Designing a minibinder for a Staphylococcus ribosomal protein eL8/eL30/eS12/Gadd45 domain-containing protein

Target sequence: MNQQQILNFLGLAMRAGKVKTGESVILAELKKHRLKLVLIASDASDNTKNNLINKCHSYQTPYRIISHRDDLGDALGKSARVNIGITDQGFAKKLMSMIDE

Starting 79-residue binder: EDDLIELLELMLRAIVAEMAEEEDDDEDEESARRLLRRFERYMRSFSPRQLERAFNAMVDSGGRLTEEEVEEIFERALQ

Modelled complex:
Amino acid sequence: MNQQQILNFLGLAMRAGKVKTGESVILAELKKHRLKLVLIASDASDNTKNNLINKCHSYQTPYRIISHRDDLGDALGKSARVNIGITDQGFAKKLMSMIDE
Amino acid sequence: EDDLIELLELMLRAIVAEMAEEEDDDEDEESARRLLRRFERYMRSFSPRQLERAFNAMVDSGGRLTEEEVEEIFERALQ
């Protein structure tokens, strides 16, 4: 699947109520094991990416580095976003399949 | 497959819920529920190829789906 199709599907996940965003929200949901996938913008700073990756490892949550903050924000109907959490296993599995393709 | 059926159901429920929330009366809520039952019936009759076509068409629409667009996607998938 191409990048636009991935972003479109992410938008559908948001409409389905299966997406969280915001650094404090993502951390809280990670600690509760409610996130099934974390998406990290490829244009996030190295410090931001490494911090998120370390937290995902600590809470045994898969992550993918994709796209750019503006495109991720647009997919959600919001401003730029560097971190996005998927709360549903089905959406998470499909997203990873589309990304890893 | 079963995974794709579940994703389609979740996306359809979200679209139908948005329709019901926007209209905000009892007749529209019942109409949305009838529509959801119709789409679930479609999905139960679909082959794996038909399900994939419906999923891809919904994704290609970019989440800007109306009730009519979803119906057209499902009817085309039957062909």

Every structure and binding outcome here is a computer prediction, not a laboratory measurement.

Problem 1. Make a call on L10A/E18D/V59A in the starting binder: keep, cut, or indifferent?

Solution. Cut; predicted binding worsens sharply. Binder L10 packs against target K18 and F91, binder E18 forms a salt bridge with target R15, and binder V59 rests on target Q5 and F9. The variant cannot be placed reliably, perhaps because all three shortened side chains lose reach.

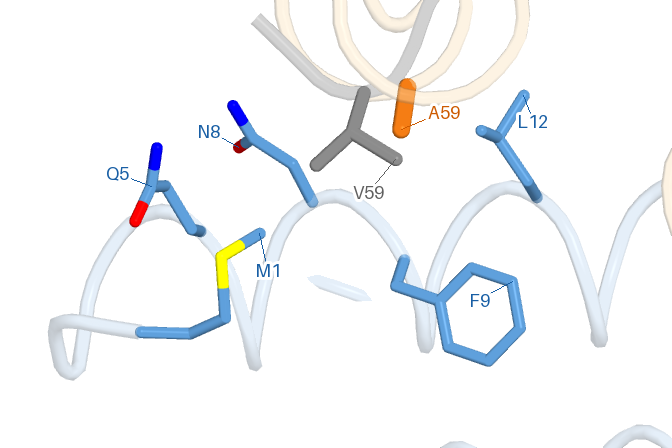
V59A overlaid on the earlier pose near target Q5, N8 and F9, with the old side chain gray, the new one orange and target residues blue. Only one of the repeated predictions is pictured each time, with dashes for its possible hydrogen bonds; the description keeps to bonds found in a majority of the models.

Problem 2. What is the net effect of L7P/L10F/E18D on the current lead, still the starting binder?

Solution. A large predicted loss, with no dependable pose. In the lead, L7 lies against target F9, G90, F91 and K94. Proline lacks a backbone NH and may distort the binder's first helix, though the bulkier F10 and shorter D18 could contribute.

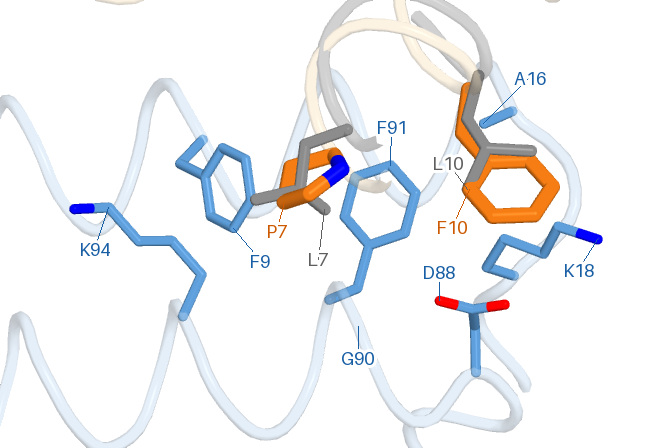
L7P and L10F near target F9, K18, F91 and K94.

Problem 3. Estimate whether D3E/I15V improves, impairs, or maintains predicted binding.

Solution. It is expected to maintain binding, so the lead stands. Either acid at binder position 3 pairs with target K93, and either side chain at 15 only grazes target R15.

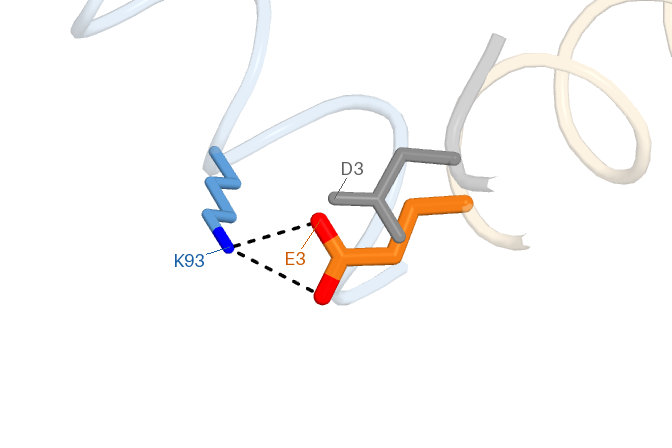
D3E beside target K93.

Problem 4. Is M58I/V59P predicted to improve binding, or to be a liability?

Solution. It is a major predicted liability, leaving no credible pose. Binder M58 only brushes target L12, but V59 adds to its packing a backbone hydrogen bond with target N8. Proline in this third helix plausibly disturbs both.

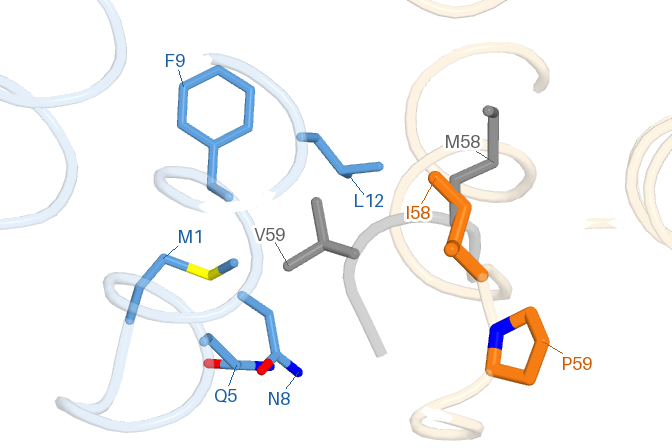
M58I and V59P overlaid on the earlier pose near target Q5, N8, F9 and L12.

Problem 5. Keep, cut, or indifferent: F55L/V59A/D60E?

Solution. Cut; modelled binding falls steeply and the pose becomes uncertain. Binder F55 and V59 both cover target F9, so shrinking them together may leave that ring underpacked. Lengthening binder D60 could also upset its hydrogen bond to target Q5.

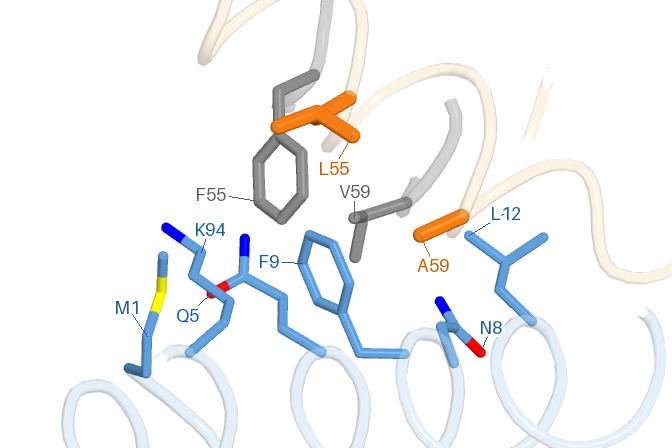
F55L and V59A near target Q5, F9 and K94.

Problem 6. What net effect does D3E/M58L have?

Solution. A predicted gain, making this the current lead. Binder E3 keeps the bridge to target K93, while binder L58, like the methionine, only brushes target L12. Binder M11 loses its packing on that leucine. These contacts do not explain the gain, and neither swap is tested alone.

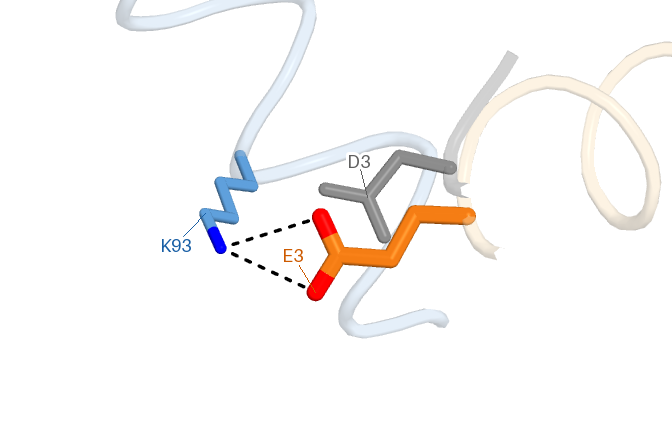
D3E next to target K93.

Problem 7. Is E9A/E40V/A54V expected to improve, impair, or maintain binding?

Solution. It is predicted to improve binding greatly, and all three swaps join D3E/M58L in the current lead. None of these binder positions, in the first, second and third helices respectively, steadily touches the target before or after. Removing two charges from an acidic binder and adding nonpolar bulk might steady its fold, but that is conjecture.

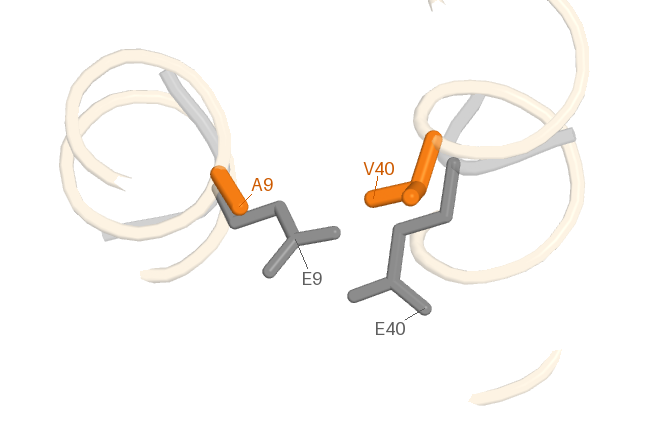
E9A and E40V, with no target residue near enough to draw.

Problem 8. Is A14V/S31E/I73V an improvement or a liability?

Solution. Neither; it is predicted to be neutral and is not kept. Binder V14 packs on target R15 and A16 as alanine does, and the other two positions make no lasting contact. Binder G62 gains a backbone hydrogen bond to target R15, and binder R64 packs against that arginine despite their like charges. Binder I15 loses the lead's packing on target L12.

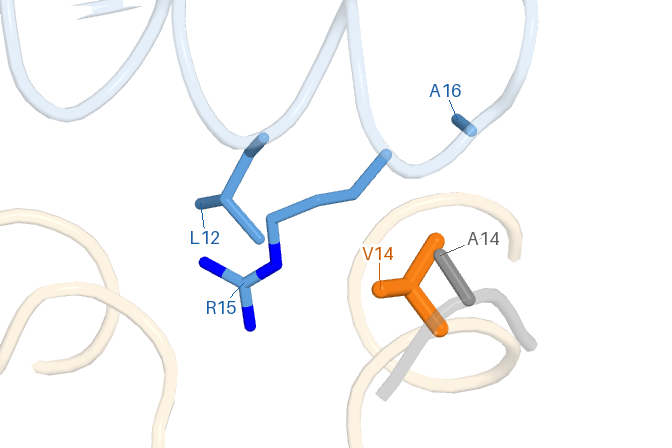
A14V near target L12, R15 and A16.

Problem 9. What is your call on A14W/E18Q/V59Q?

Solution. Cut; computed binding is far worse, with no trustworthy pose. Tryptophan may be too large against target R15 and A16. Binder Q18 lacks the charge for a salt bridge, and binder Q59 brings a polar group to a site that packs on target F9.

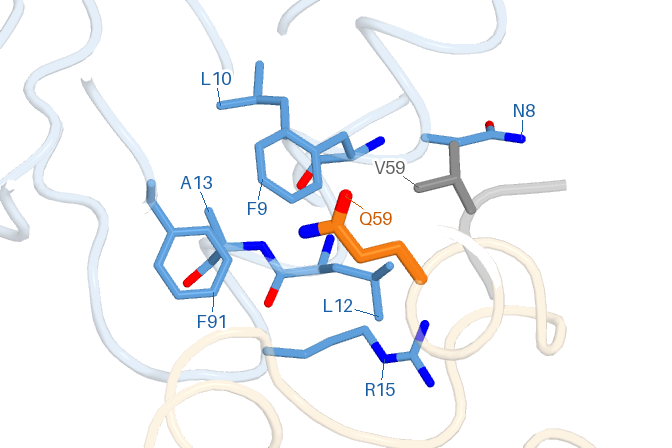
V59Q overlaid on the earlier pose near target N8, F9 and L12.

Problem 10. What is the net effect of A14P/E52A/G63A?

Solution. A heavy predicted loss, and no reliable placement. Proline may kink the first helix, and E52A removes the lead's salt bridge to target K94. Binder G63 hydrogen-bonds to target R15 through its backbone, in a loop that may need glycine's flexibility.

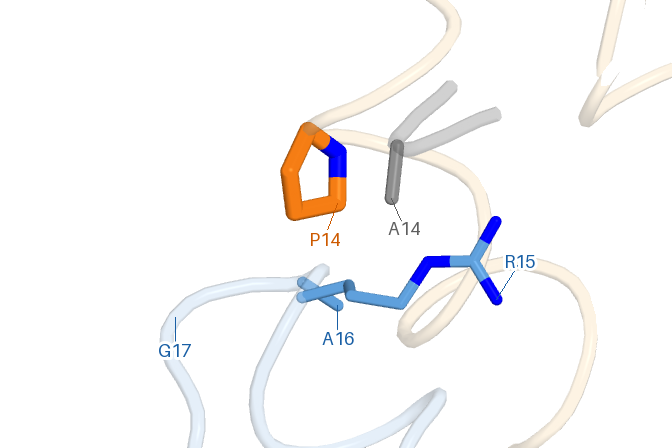
A14P overlaid on the earlier pose beside target R15, A16 and G17.

Problem 11. Estimate what E3Y/E52D/N56Y does to predicted binding.

Solution. It is expected to impair binding severely. The pose shifts, and the bridges from binder positions 3 and 52 to target K93 and K94 fade to glancing contacts. Binder Y56 packs on target M1 and Q5, where asparagine only skims M1, but apparently cannot compensate.

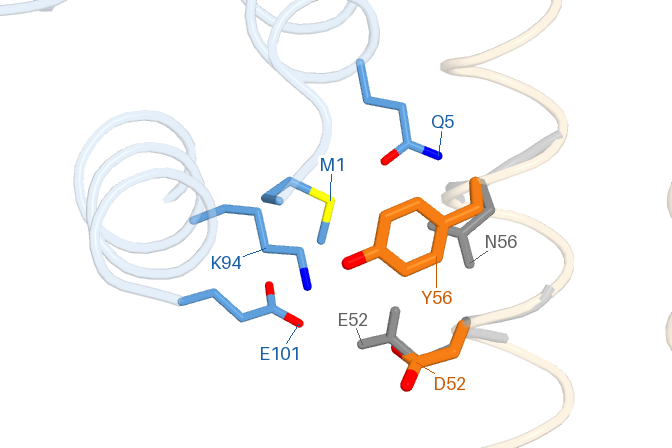
E52D and N56Y near target M1, Q5 and K94.

Problem 12. Does A20V/R37D/E68A help modelled binding, or is it a liability?

Solution. Neither; predicted binding is flat and the lead stands. None of the three positions holds contact with the target, and a new backbone hydrogen bond from binder G62 to target R15 brings no evident benefit.

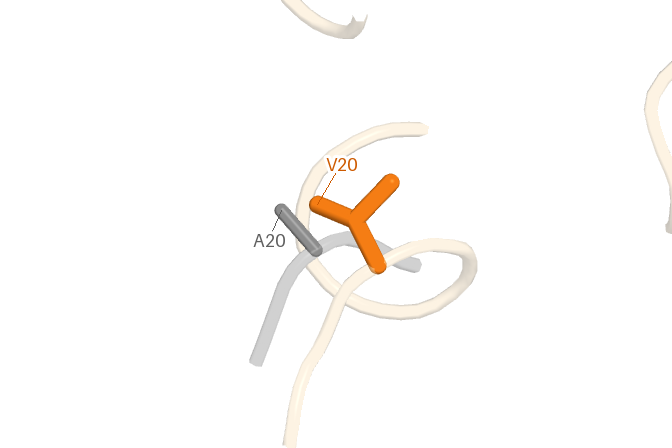
A20V, with no target residue within drawing range.

Problem 13. Keep, cut, or indifferent: L7I/E52D/F55L?

Solution. Cut; predicted binding worsens. Binder I7 keeps the leucine's contacts and adds target G90, while packing on target L12 passes from binder I15 to M11. However, binder D52 no longer bridges to target K94, and binder L55 misses target M98, which the lead's F55 reaches. Shorter reach is a plausible cause.

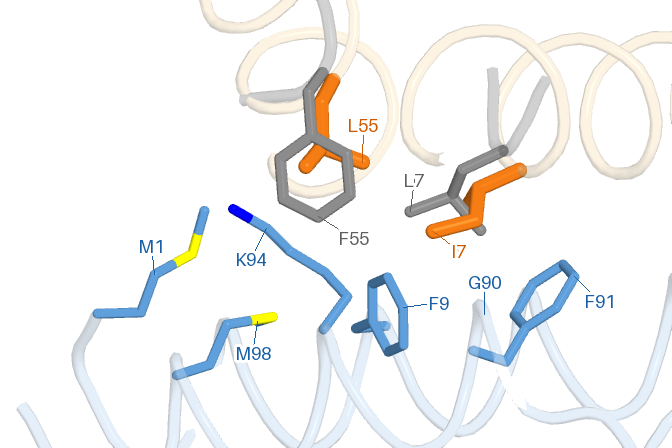
L7I and F55L near target F9, F91, K94 and M98.

Problem 14. What net effect follows from L51M/D60S?

Solution. A predicted loss. Binder position 51 has no steady target contact with either residue, and binder S60 still hydrogen-bonds to target Q5, so the contacts leave the decline unexplained.

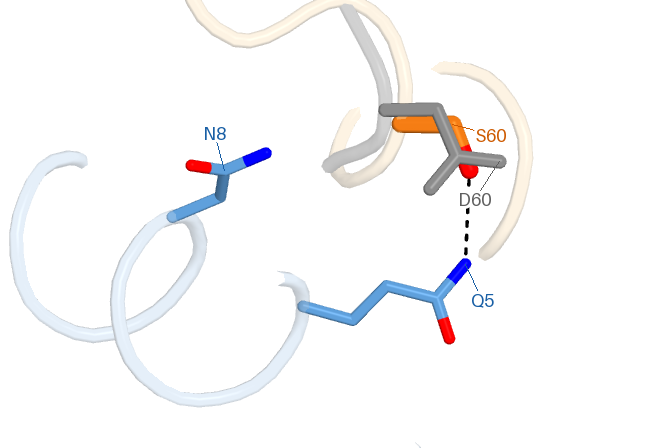
D60S near target Q5 and N8.

Problem 15. Would F55W/L58M/G63W improve, impair, or maintain computed binding?

Solution. It is predicted to impair binding badly, and no convincing pose emerges. Binder W55 may crowd target F9, K94 and M98, while binder W63 may strain the loop beside target R15. L58M restores the starting residue at a marginal contact.

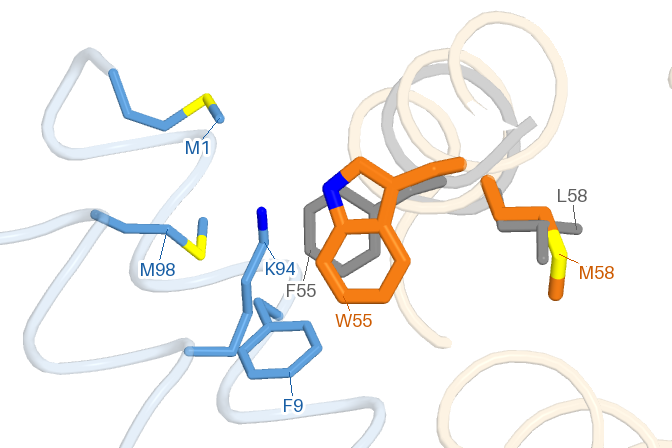
F55W and L58M near target F9, K94 and M98.

Problem 16. Is E3K/L10R/D60N an asset or a liability?

Solution. A serious predicted liability. Binder R10 keeps touching target F91 and gains a salt bridge to target D88, and binder N60 retains the hydrogen bond to target Q5. But binder K3 now faces the like charge of target K93. Repulsion there, or a charge against target F91, may outweigh the new bridge.

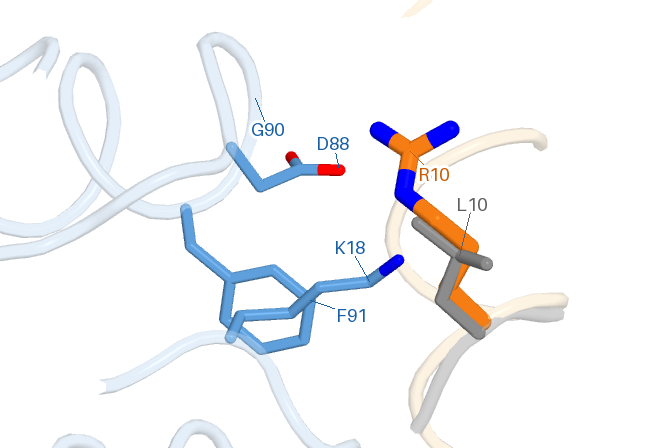
L10R near target K18, D88 and F91.

Problem 17. Make a call on M11R/I15L/E18Q.

Solution. Cut; expected binding drops sharply, with no settled pose. M11R puts a charge where the binder packs on target F9 and F91, and E18Q neutralizes the partner of target R15. Both seem more disruptive than I15L, a conservative swap against target L12.

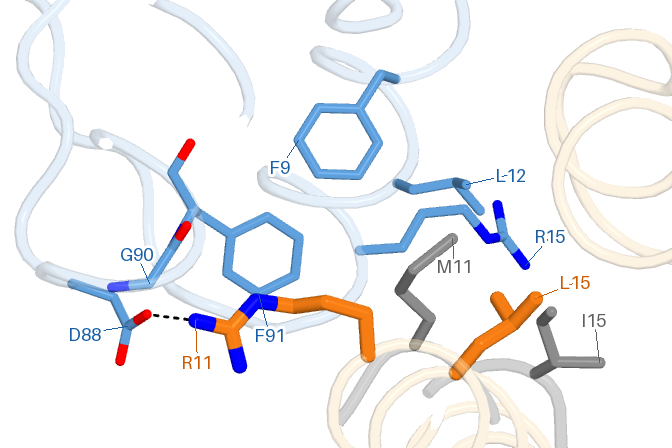
M11R and I15L near target F9, L12, R15 and F91.

The best design comes from trial 7. It carries D3E/E9A/E40V/A54V/M58L and has a confidently modelled interface, with predicted binding far better than at the start.

Final sequence: EDELIELLALMLRAIVAEMAEEEDDDEDEESARRLLRRFVRYMRSFSPRQLERVFNALVDSGGRLTEEEVEEIFERALQ

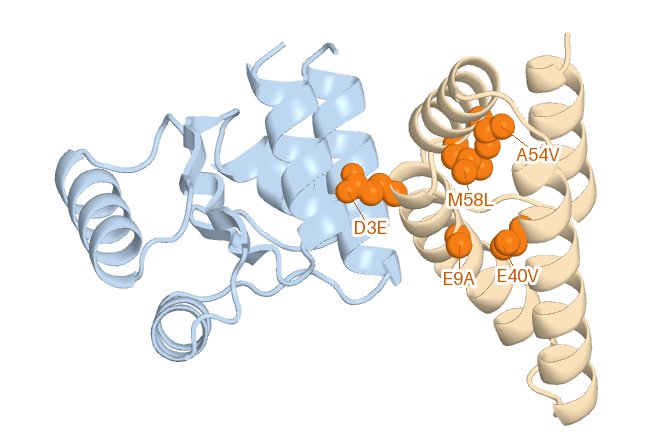
The final complex, with the target pale blue, the binder pale orange and side chains changed from the start as orange spheres.

Since every trial combines swaps, preferences at single positions are inferences. The predictions favor a nonpolar center, with binder L7, L10, M11, F55 and V59 covering target F9 and F91, and binder I15 on target L12. Binder position 14 suits a small residue, alanine or valine, against target R15 and A16.

Around that center, they favor binder acids facing target bases: aspartate or glutamate at 3 for K93, and glutamates at 18 for R15 and at 52 for K94. They also favor keeping binder D60 by target Q5 and G63 in the loop. The largest predicted gain comes from A9, V40 and V54 together, away from direct contact.

The models argue against prolines in the contacting helices, tryptophans at 14, 55 or 63, shrunken or charged residues in the center, and loss of the salt bridges.